# Designing a minibinder for an Rrf2 family regulator

The target is an Rrf2 family transcriptional regulator from an Omnitrophica bacterium.

Target sequence: MKFIVRDTDYAVRALVYMAKQSLSKNKKVFTVDEVVREEGLPGRFLRKLLQTLAKRGLLVSNKGKKGGFSFLKPPASIKLTDIMEAFQGRVDITNCLLKGRPCPNKKKCILRKTLKNINKLIQRELEKITVVSLLEGR

Starting binder: GLLDLTEEEWEEFDRAYARRYGGNEDEDEFMILLIIIAYENGNTKEAAKLIRLFLRRQLRRWFFSRN

Modelled complex:
């Protein structure tokens, strides 16, 4: 099962770097070039990731020739699940078990209901993980 | 460097990453079945323990890829 997809992984890396700089150096505005230099990602790809995070209300995009990004939501409040929802959706163990196939019998969709409930419990546990907790290694 | 990779090279890297850190499908499926069994038997505390164990395993697999 692929738990964290590529886009989510790189978005988390970028946000953890930004949070580290914000907390240690009180830095508030980050250019794409700064994050590229530190994380080693292609600039056009990283810009797309940061723009997506801004569209989701986690960052704000600053206008101007030296355009950049700032946290809109405090990094201590940004959950791993917020980032996952931006790039891959919620964790869904159904696909691991059913391989993407629909339930074989609609009259017996009890398994799908159980998987839906288990997915909610998984989501609840994941919601405890924030950008700051990832930075601190907790 | 990584800044010079083409889209195709990024896709190949991502597939290799998935193979290295997503390759325990049988074990993942077995843990999910254990969670289902515990949940269906009304053993909600055991289901929660198994969920936390499952998530710890997934997160550790992910974290090893960062080194």
């Amino acid at each position: 099962m692929k738990f964290i997809v590529r886009d989510t992984d790189y978005a988390v890396r970028a946000l953890v770097y930004m949070a580290k700089q914000s907390l240690s150096k009180n830095k508030k505005v980050f250019t794409v070039d700064e994050v590229v230099r530190e994380e080693g990602l292609p600039g056009r790809f990283l810009r797309k990731l940061l723009q997506t995070l801004a569209k989701r209300g986690l960052l704000v995009s600053n206008k101007g020739k030296k355009g950049g990004f700032s946290f809109l939501k405090p990094p201590a409040s940004i959950k791993l699940t917020d980032i996952m929802e931006a790039f891959q959706g919620r964790v869904d163990i159904t696909n691991c078990l059913l391989k993407g196939r629909p339930c074989p019998n609609k009259k017996k969709c009890i398994l799908r209901k159980t998987l839906k409930n288990i997915n909610k419990l998984i989501q609840r546990e994941l919601e405890k993980i924030t950008v700051v907790s990832l930075l601190e290694g907790r | 460097g990584l800044l010079d990779l083409t889209e195709e090279e990024w896709e190949e890297f991502d597939r290799a990453y998935a193979r290295r850190y997503g390759g325990n499908e049988d074990e993942d499926e077995f843990m999910i079945l254990l969670i289902i069994i515990a949940y269906e038997n009304g053993n909600t505390k055991e289901a929660a323990k198994l969920i936390r164990l499952f998530l710890r395993r997934q997160l550790r697999r992910w974290f090893f890829s960062r080194n």

All structures and outcomes here are computed predictions, unverified by measurement.

## Binder helices 2 and 3

Problem: Would the G22F, L33M, I35M variant be a stronger or weaker binding candidate?

Solution: Neither; it is predicted to be equivalent, so the starting binder remains the parent sequence. M35 meets target I118 as isoleucine did, M33 only grazes target L97, and position 22 stays off the interface.

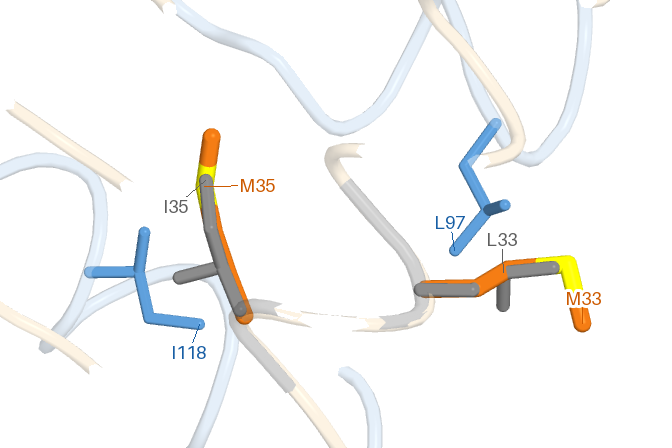
I35M and L33M near target L97 and I118, with old side chains gray, new ones orange and target residues blue. Only one of the repeated predictions is pictured each time, with dashes for its possible hydrogen bonds; the text counts only contacts that most of the models share.

Problem: What's the likely effect of E40K, L59Q and F63W?

Solution: Likely a large loss in binding. The old residues touched target T114, F3 and L134, respectively. The variant cannot be placed reliably, so its contacts offer no explanation.

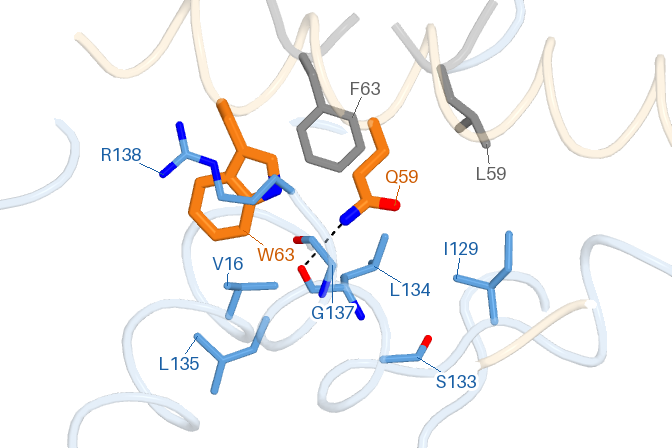
L59Q and F63W near target I129 and L134.

Problem: Do L55I, Q58N and W62Y reduce the binder's hold?

Solution: No, the predicted hold becomes firmer, and this becomes the parent sequence. Y62 keeps tryptophan's hydrogen bond to target D9 but leaves target L134. I55 gives up target F3, which N58 retains and binder F54 picks up. The more compact side chains may let their neighbours settle in, though no swap earns individual credit.

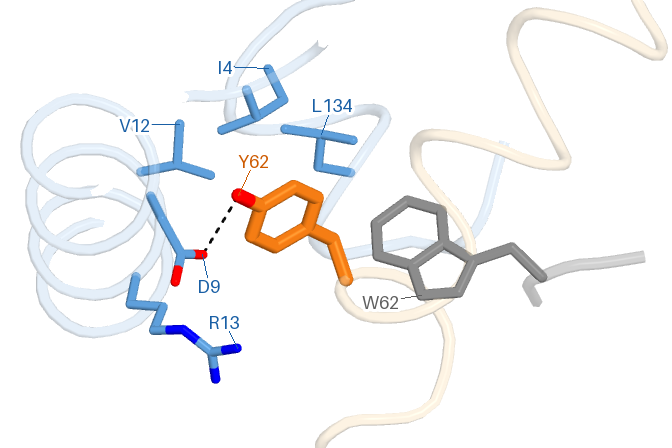
W62Y near target I4, D9 and V12, with the old binder laid onto the new pose.

Problem: Are D28E, Y39F, E40Y and L59F worth making?

Solution: Probably not; binding is predicted to fall. F39 lacks the hydroxyl that bonded to target N117, and Y40 loses glutamate's hydrogen bond to target T114. These losses may outweigh E28's new bond to the backbone of target F3.

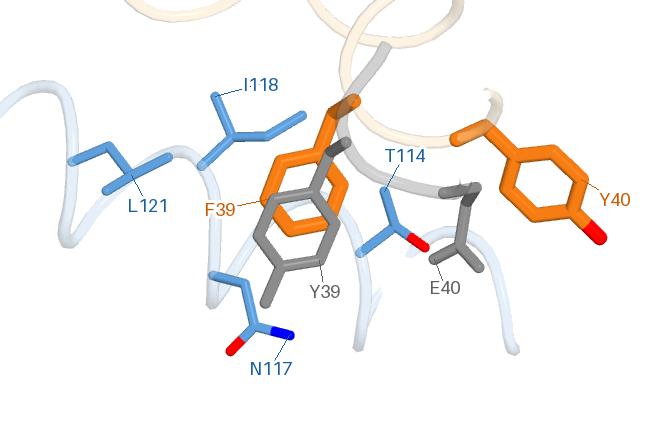
Y39F and E40Y near target T114 and N117.

Problem: Does the D28N, F30M, A48V, R61K variant bind less well than the parent sequence?

Solution: No, it is predicted to bind better and becomes the parent sequence. N28 hydrogen-bonds to the backbone of target M1, which aspartate only brushed. K61 keeps the salt bridge to target D9 without arginine's closeness to target R13, possibly easing repulsion. M30 and V48 make little or no contact, while the binder shifts and its R52 pairs with target E125. Any of these changes could contribute.

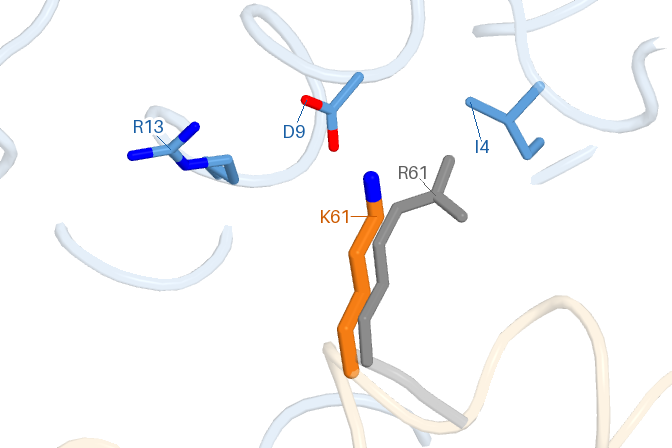
R61K near target D9 and R13.

## Around target I118, E125 and F3

Problem: Would I35Y, I51P and F63L make a stronger or weaker candidate?

Solution: Much weaker, the prediction suggests, with no dependable bound arrangement. I35 lay against target I118, I51 against target L121, I122 and E125, and F63 against target L134 and G137. Proline lacks a backbone hydrogen-bond donor and may disrupt helix 3, while tyrosine may crowd its site.

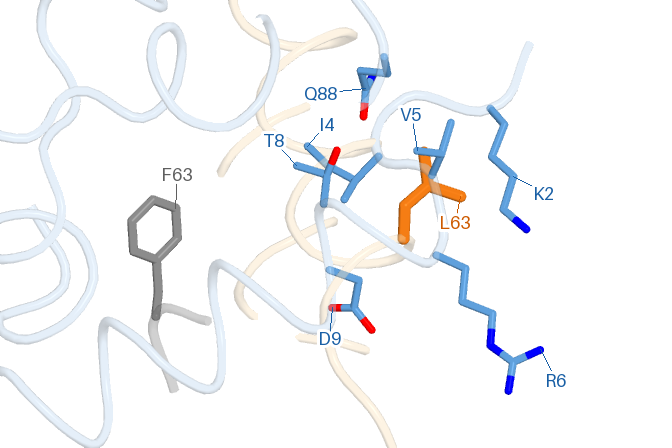
F63L near target I4, R6 and D9, with the variant laid onto the earlier design's pose.

Problem: What's the likely effect of N28Y, I36Y, I55Y and R66F?

Solution: Likely a steep loss in binding. Y28 loses the hydrogen bond to target M1. Y36 and Y55 find new partners, but the binder moves, separating its I35 from target I118 and breaking Y39's bond to target N117. The larger rings may wedge the helices out of position.

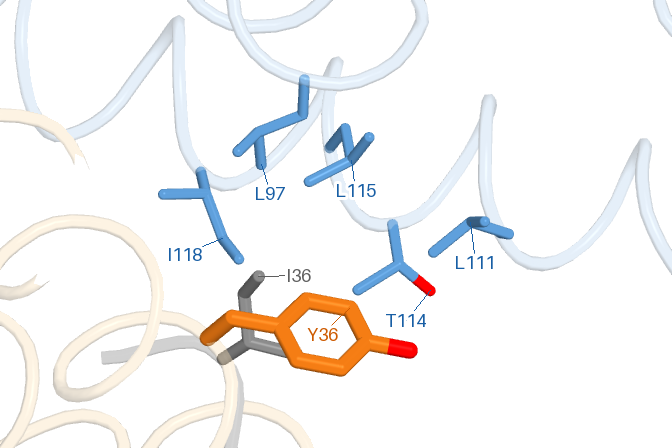
I36Y near target L111, L115 and I118.

Problem: Do N28A, I51V, R56A and F63M loosen the binder's hold?

Solution: Yes, the modelled hold is reduced. V51 and M63 keep their predecessors' partners, and R56 had only skimmed target G137. A28 loses the bond to target M1, a plausible cause that this round does not isolate.

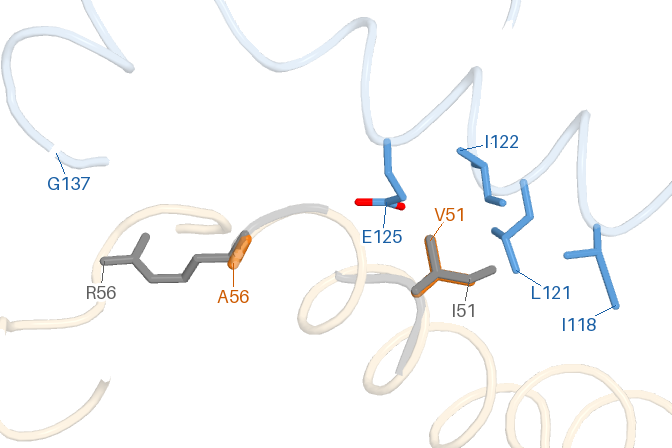
I51V and R56A near target L121, I122 and G137.

Problem: Are F54V, N58F and Y62I worth trying?

Solution: Probably not; binding is predicted to fall sharply. V54 and F58 still meet target F3, but V54 leaves target M1, and I62 cannot supply tyrosine's hydrogen bond to target D9. A new backbone bond to target R13 apparently fails to compensate.

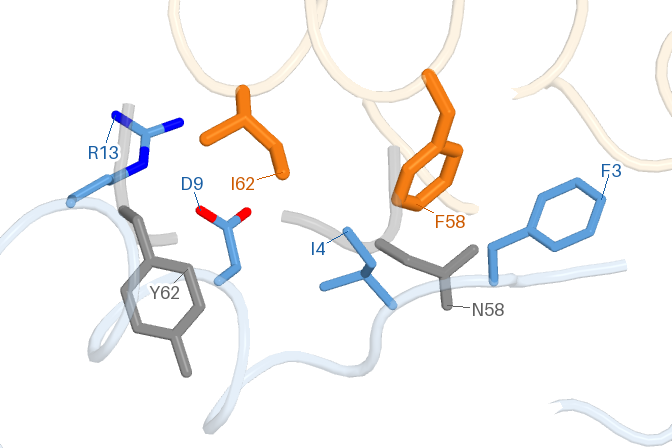
Y62I and N58F near target F3, D9 and R13, with the old binder laid onto the new pose.

Problem: Does the Y39M, V48R, R52E, N58M variant bind less well than the parent sequence?

Solution: Yes, far less well, by prediction. E52 replaces a salt bridge to target E125 with a like-charge pairing, and R48 sits near positive target R124. M39 also loses the bond to target N117. Repulsion probably contributes.

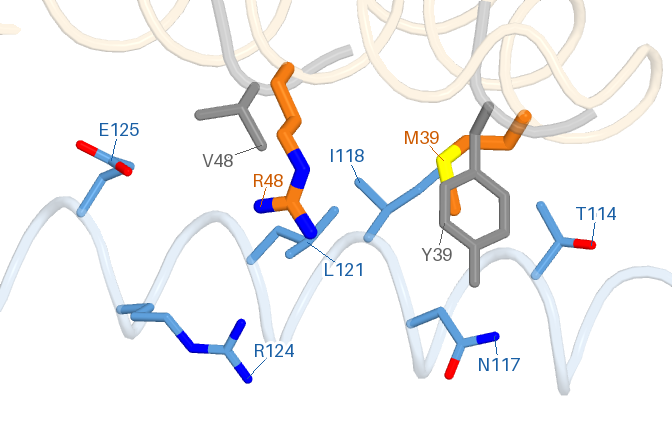
Y39M and V48R near target N117, R124 and E125.

## The binder's tail and the helix faces

Problem: Would N43D, F63M and F64P make a stronger or weaker candidate?

Solution: Neither; predicted binding is similar, and the parent sequence stays. M63 keeps phenylalanine's contacts with target L134 and G137, and D43 has no lasting partner. P64 newly reaches target L135 and E136, so extra contact need not bring a gain.

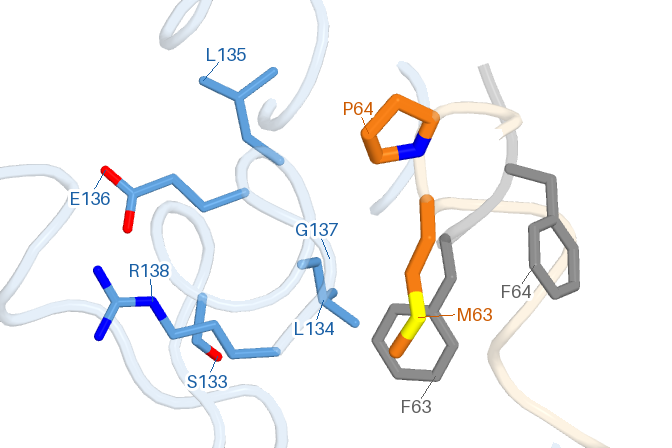
F63M and F64P near target L134, L135 and E136.

Problem: What's the likely effect of E29P, I55T and F63M?

Solution: Likely a large drop in binding. P29 loses target C96, T55 loses target E125, and binder N28 no longer bonds to target M1. M63 keeps its partners and was tolerated last round, so suspicion falls on proline in helix 2 or the smaller, more polar threonine.

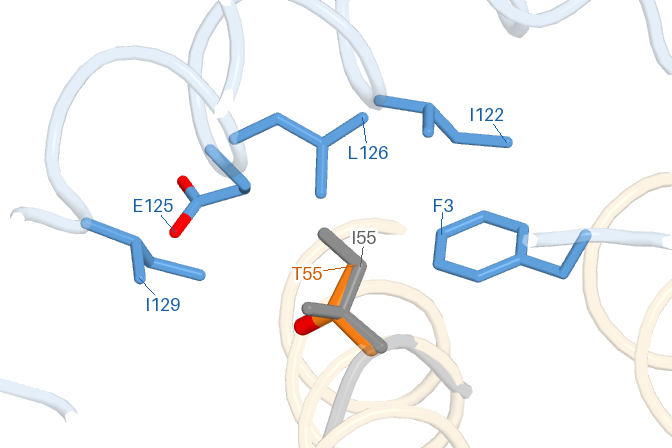
I55T near target E125 and L126.

Problem: Do E29D, T44E and R66L weaken the hold?

Solution: No, the computed hold is about the same, and the swaps are not kept. D29 trades target C96 for a bond to the backbone of target M1. At previously idle positions, E44 grazes target L121 and L66 meets target L135, without evident benefit.

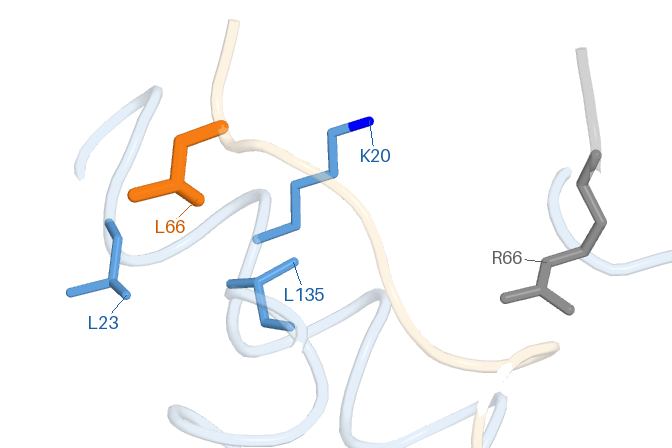
R66L near target K20, L23 and L135, with the old binder laid onto the new pose.

Problem: Are W10F, Y17H and T44E worth it?

Solution: Not for binding; no change is expected, and the parent sequence stands. Binder positions 10 and 17, in helix 1, have no lasting target contact before or after, and E44 again just brushes target L121.

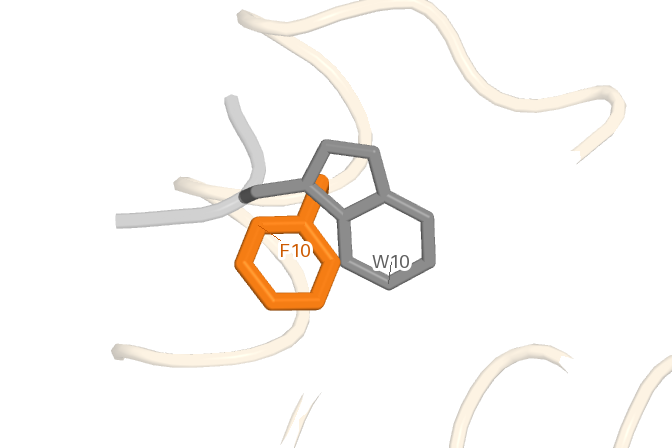
W10F, with no target residue close enough to draw.

Problem: Does the F54L, F63M, R66E variant bind less well than the parent sequence?

Solution: No, it is predicted to bind about as well, though it is not adopted. L54 leaves target M1 but keeps target F3, M63 retains target L134 and G137, and position 66 stays free. Nonpolar side chains without rings seem sufficient at 54 and 63.

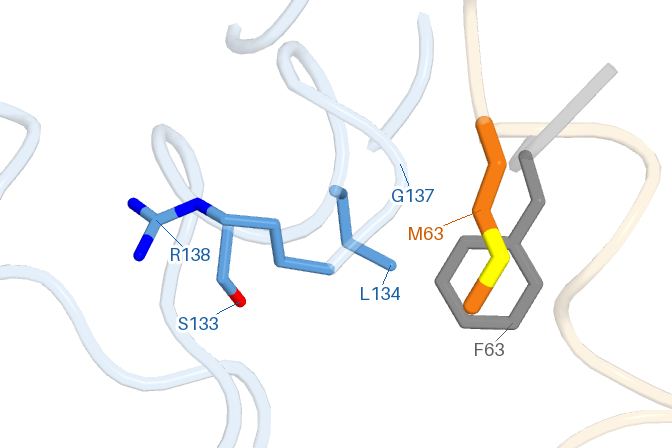
F63M near target L134 and G137.

Problem: Would I32V, I35V, Y62M and R66Y make a stronger or weaker candidate?

Solution: Weaker, the prediction suggests. V32 and V35 still reach target I93 and I118, respectively, and Y66 gains a bond to target E38. However, target D9 loses both its hydrogen bond from binder position 62 and its salt bridge with binder K61, which may explain the decline.

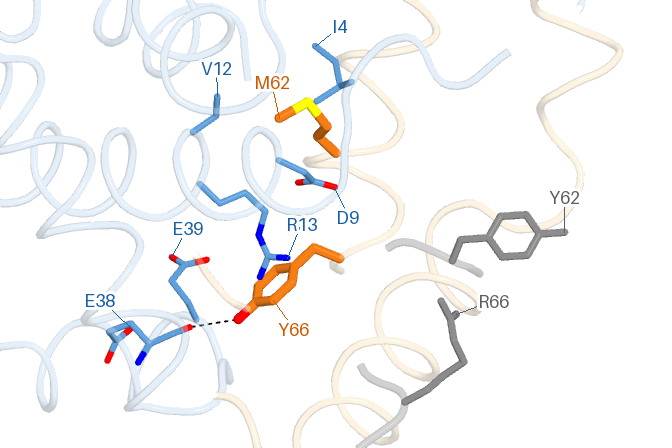
Y62M and R66Y near target D9, R13 and E38, with the old binder laid onto the new pose.

Problem: What's the likely effect of I36V, F54V, F63I and N67R?

Solution: Likely no real change in predicted binding, so the parent sequence stays. V36, V54 and I63 keep target I118, F3 and G137 while shedding target L115, M1 and L134, respectively; position 67 remains unengaged. Tolerance of F54V here suggests that N58F or Y62I drove the loss when those swaps came together.

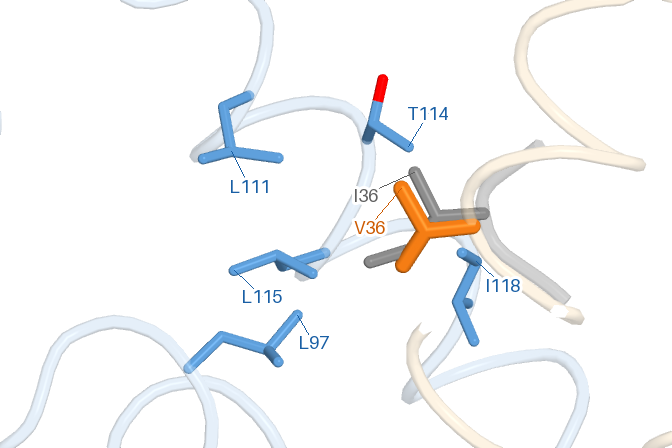
I36V near target L115 and I118.

## The whole interface

The best design carries L55I, Q58N and W62Y from round 3, plus D28N, F30M, A48V and R61K from round 5. It is predicted to bind far better than the start.

Final binder: GLLDLTEEEWEEFDRAYARRYGGNEDENEMMILLIIIAYENGNTKEAVKLIRLFIRRNLRKYFFSRN

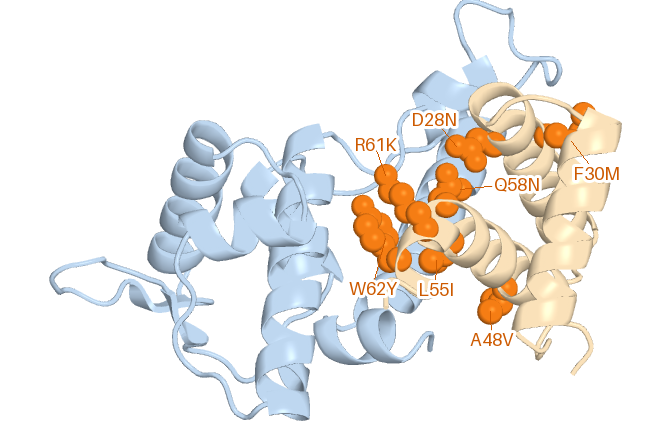
The final complex, with the target pale blue, the binder pale orange and side chains that differ from the start as orange spheres.

The predictions favor medium-sized nonpolar side chains at the heart of the interface: binder I32 and L33 against target I93, C96 and L97, binder I35 and I36 against target I118, and binder I51 and I55 along target L121 to L126. Nonpolar binder residues 54 and 59 cover target F3, and binder 63 lies by target L134, with some freedom of shape at 54 and 63.

Around this core, they favor matched polar partners: hydrogen bonds from binder N28, Y39, E40 and Y62 to target M1, N117, T114 and D9, respectively, and salt bridges from binder R52 and K61 to target E125 and D9.

Because the swaps came in groups, individual preferences remain inferences. Still, the predictions argue against prolines within the contacting helices, tyrosines crowded into positions 35, 36 and 55, like charges facing target R124 and E125, and giving up polar partners for extra contact at the edges.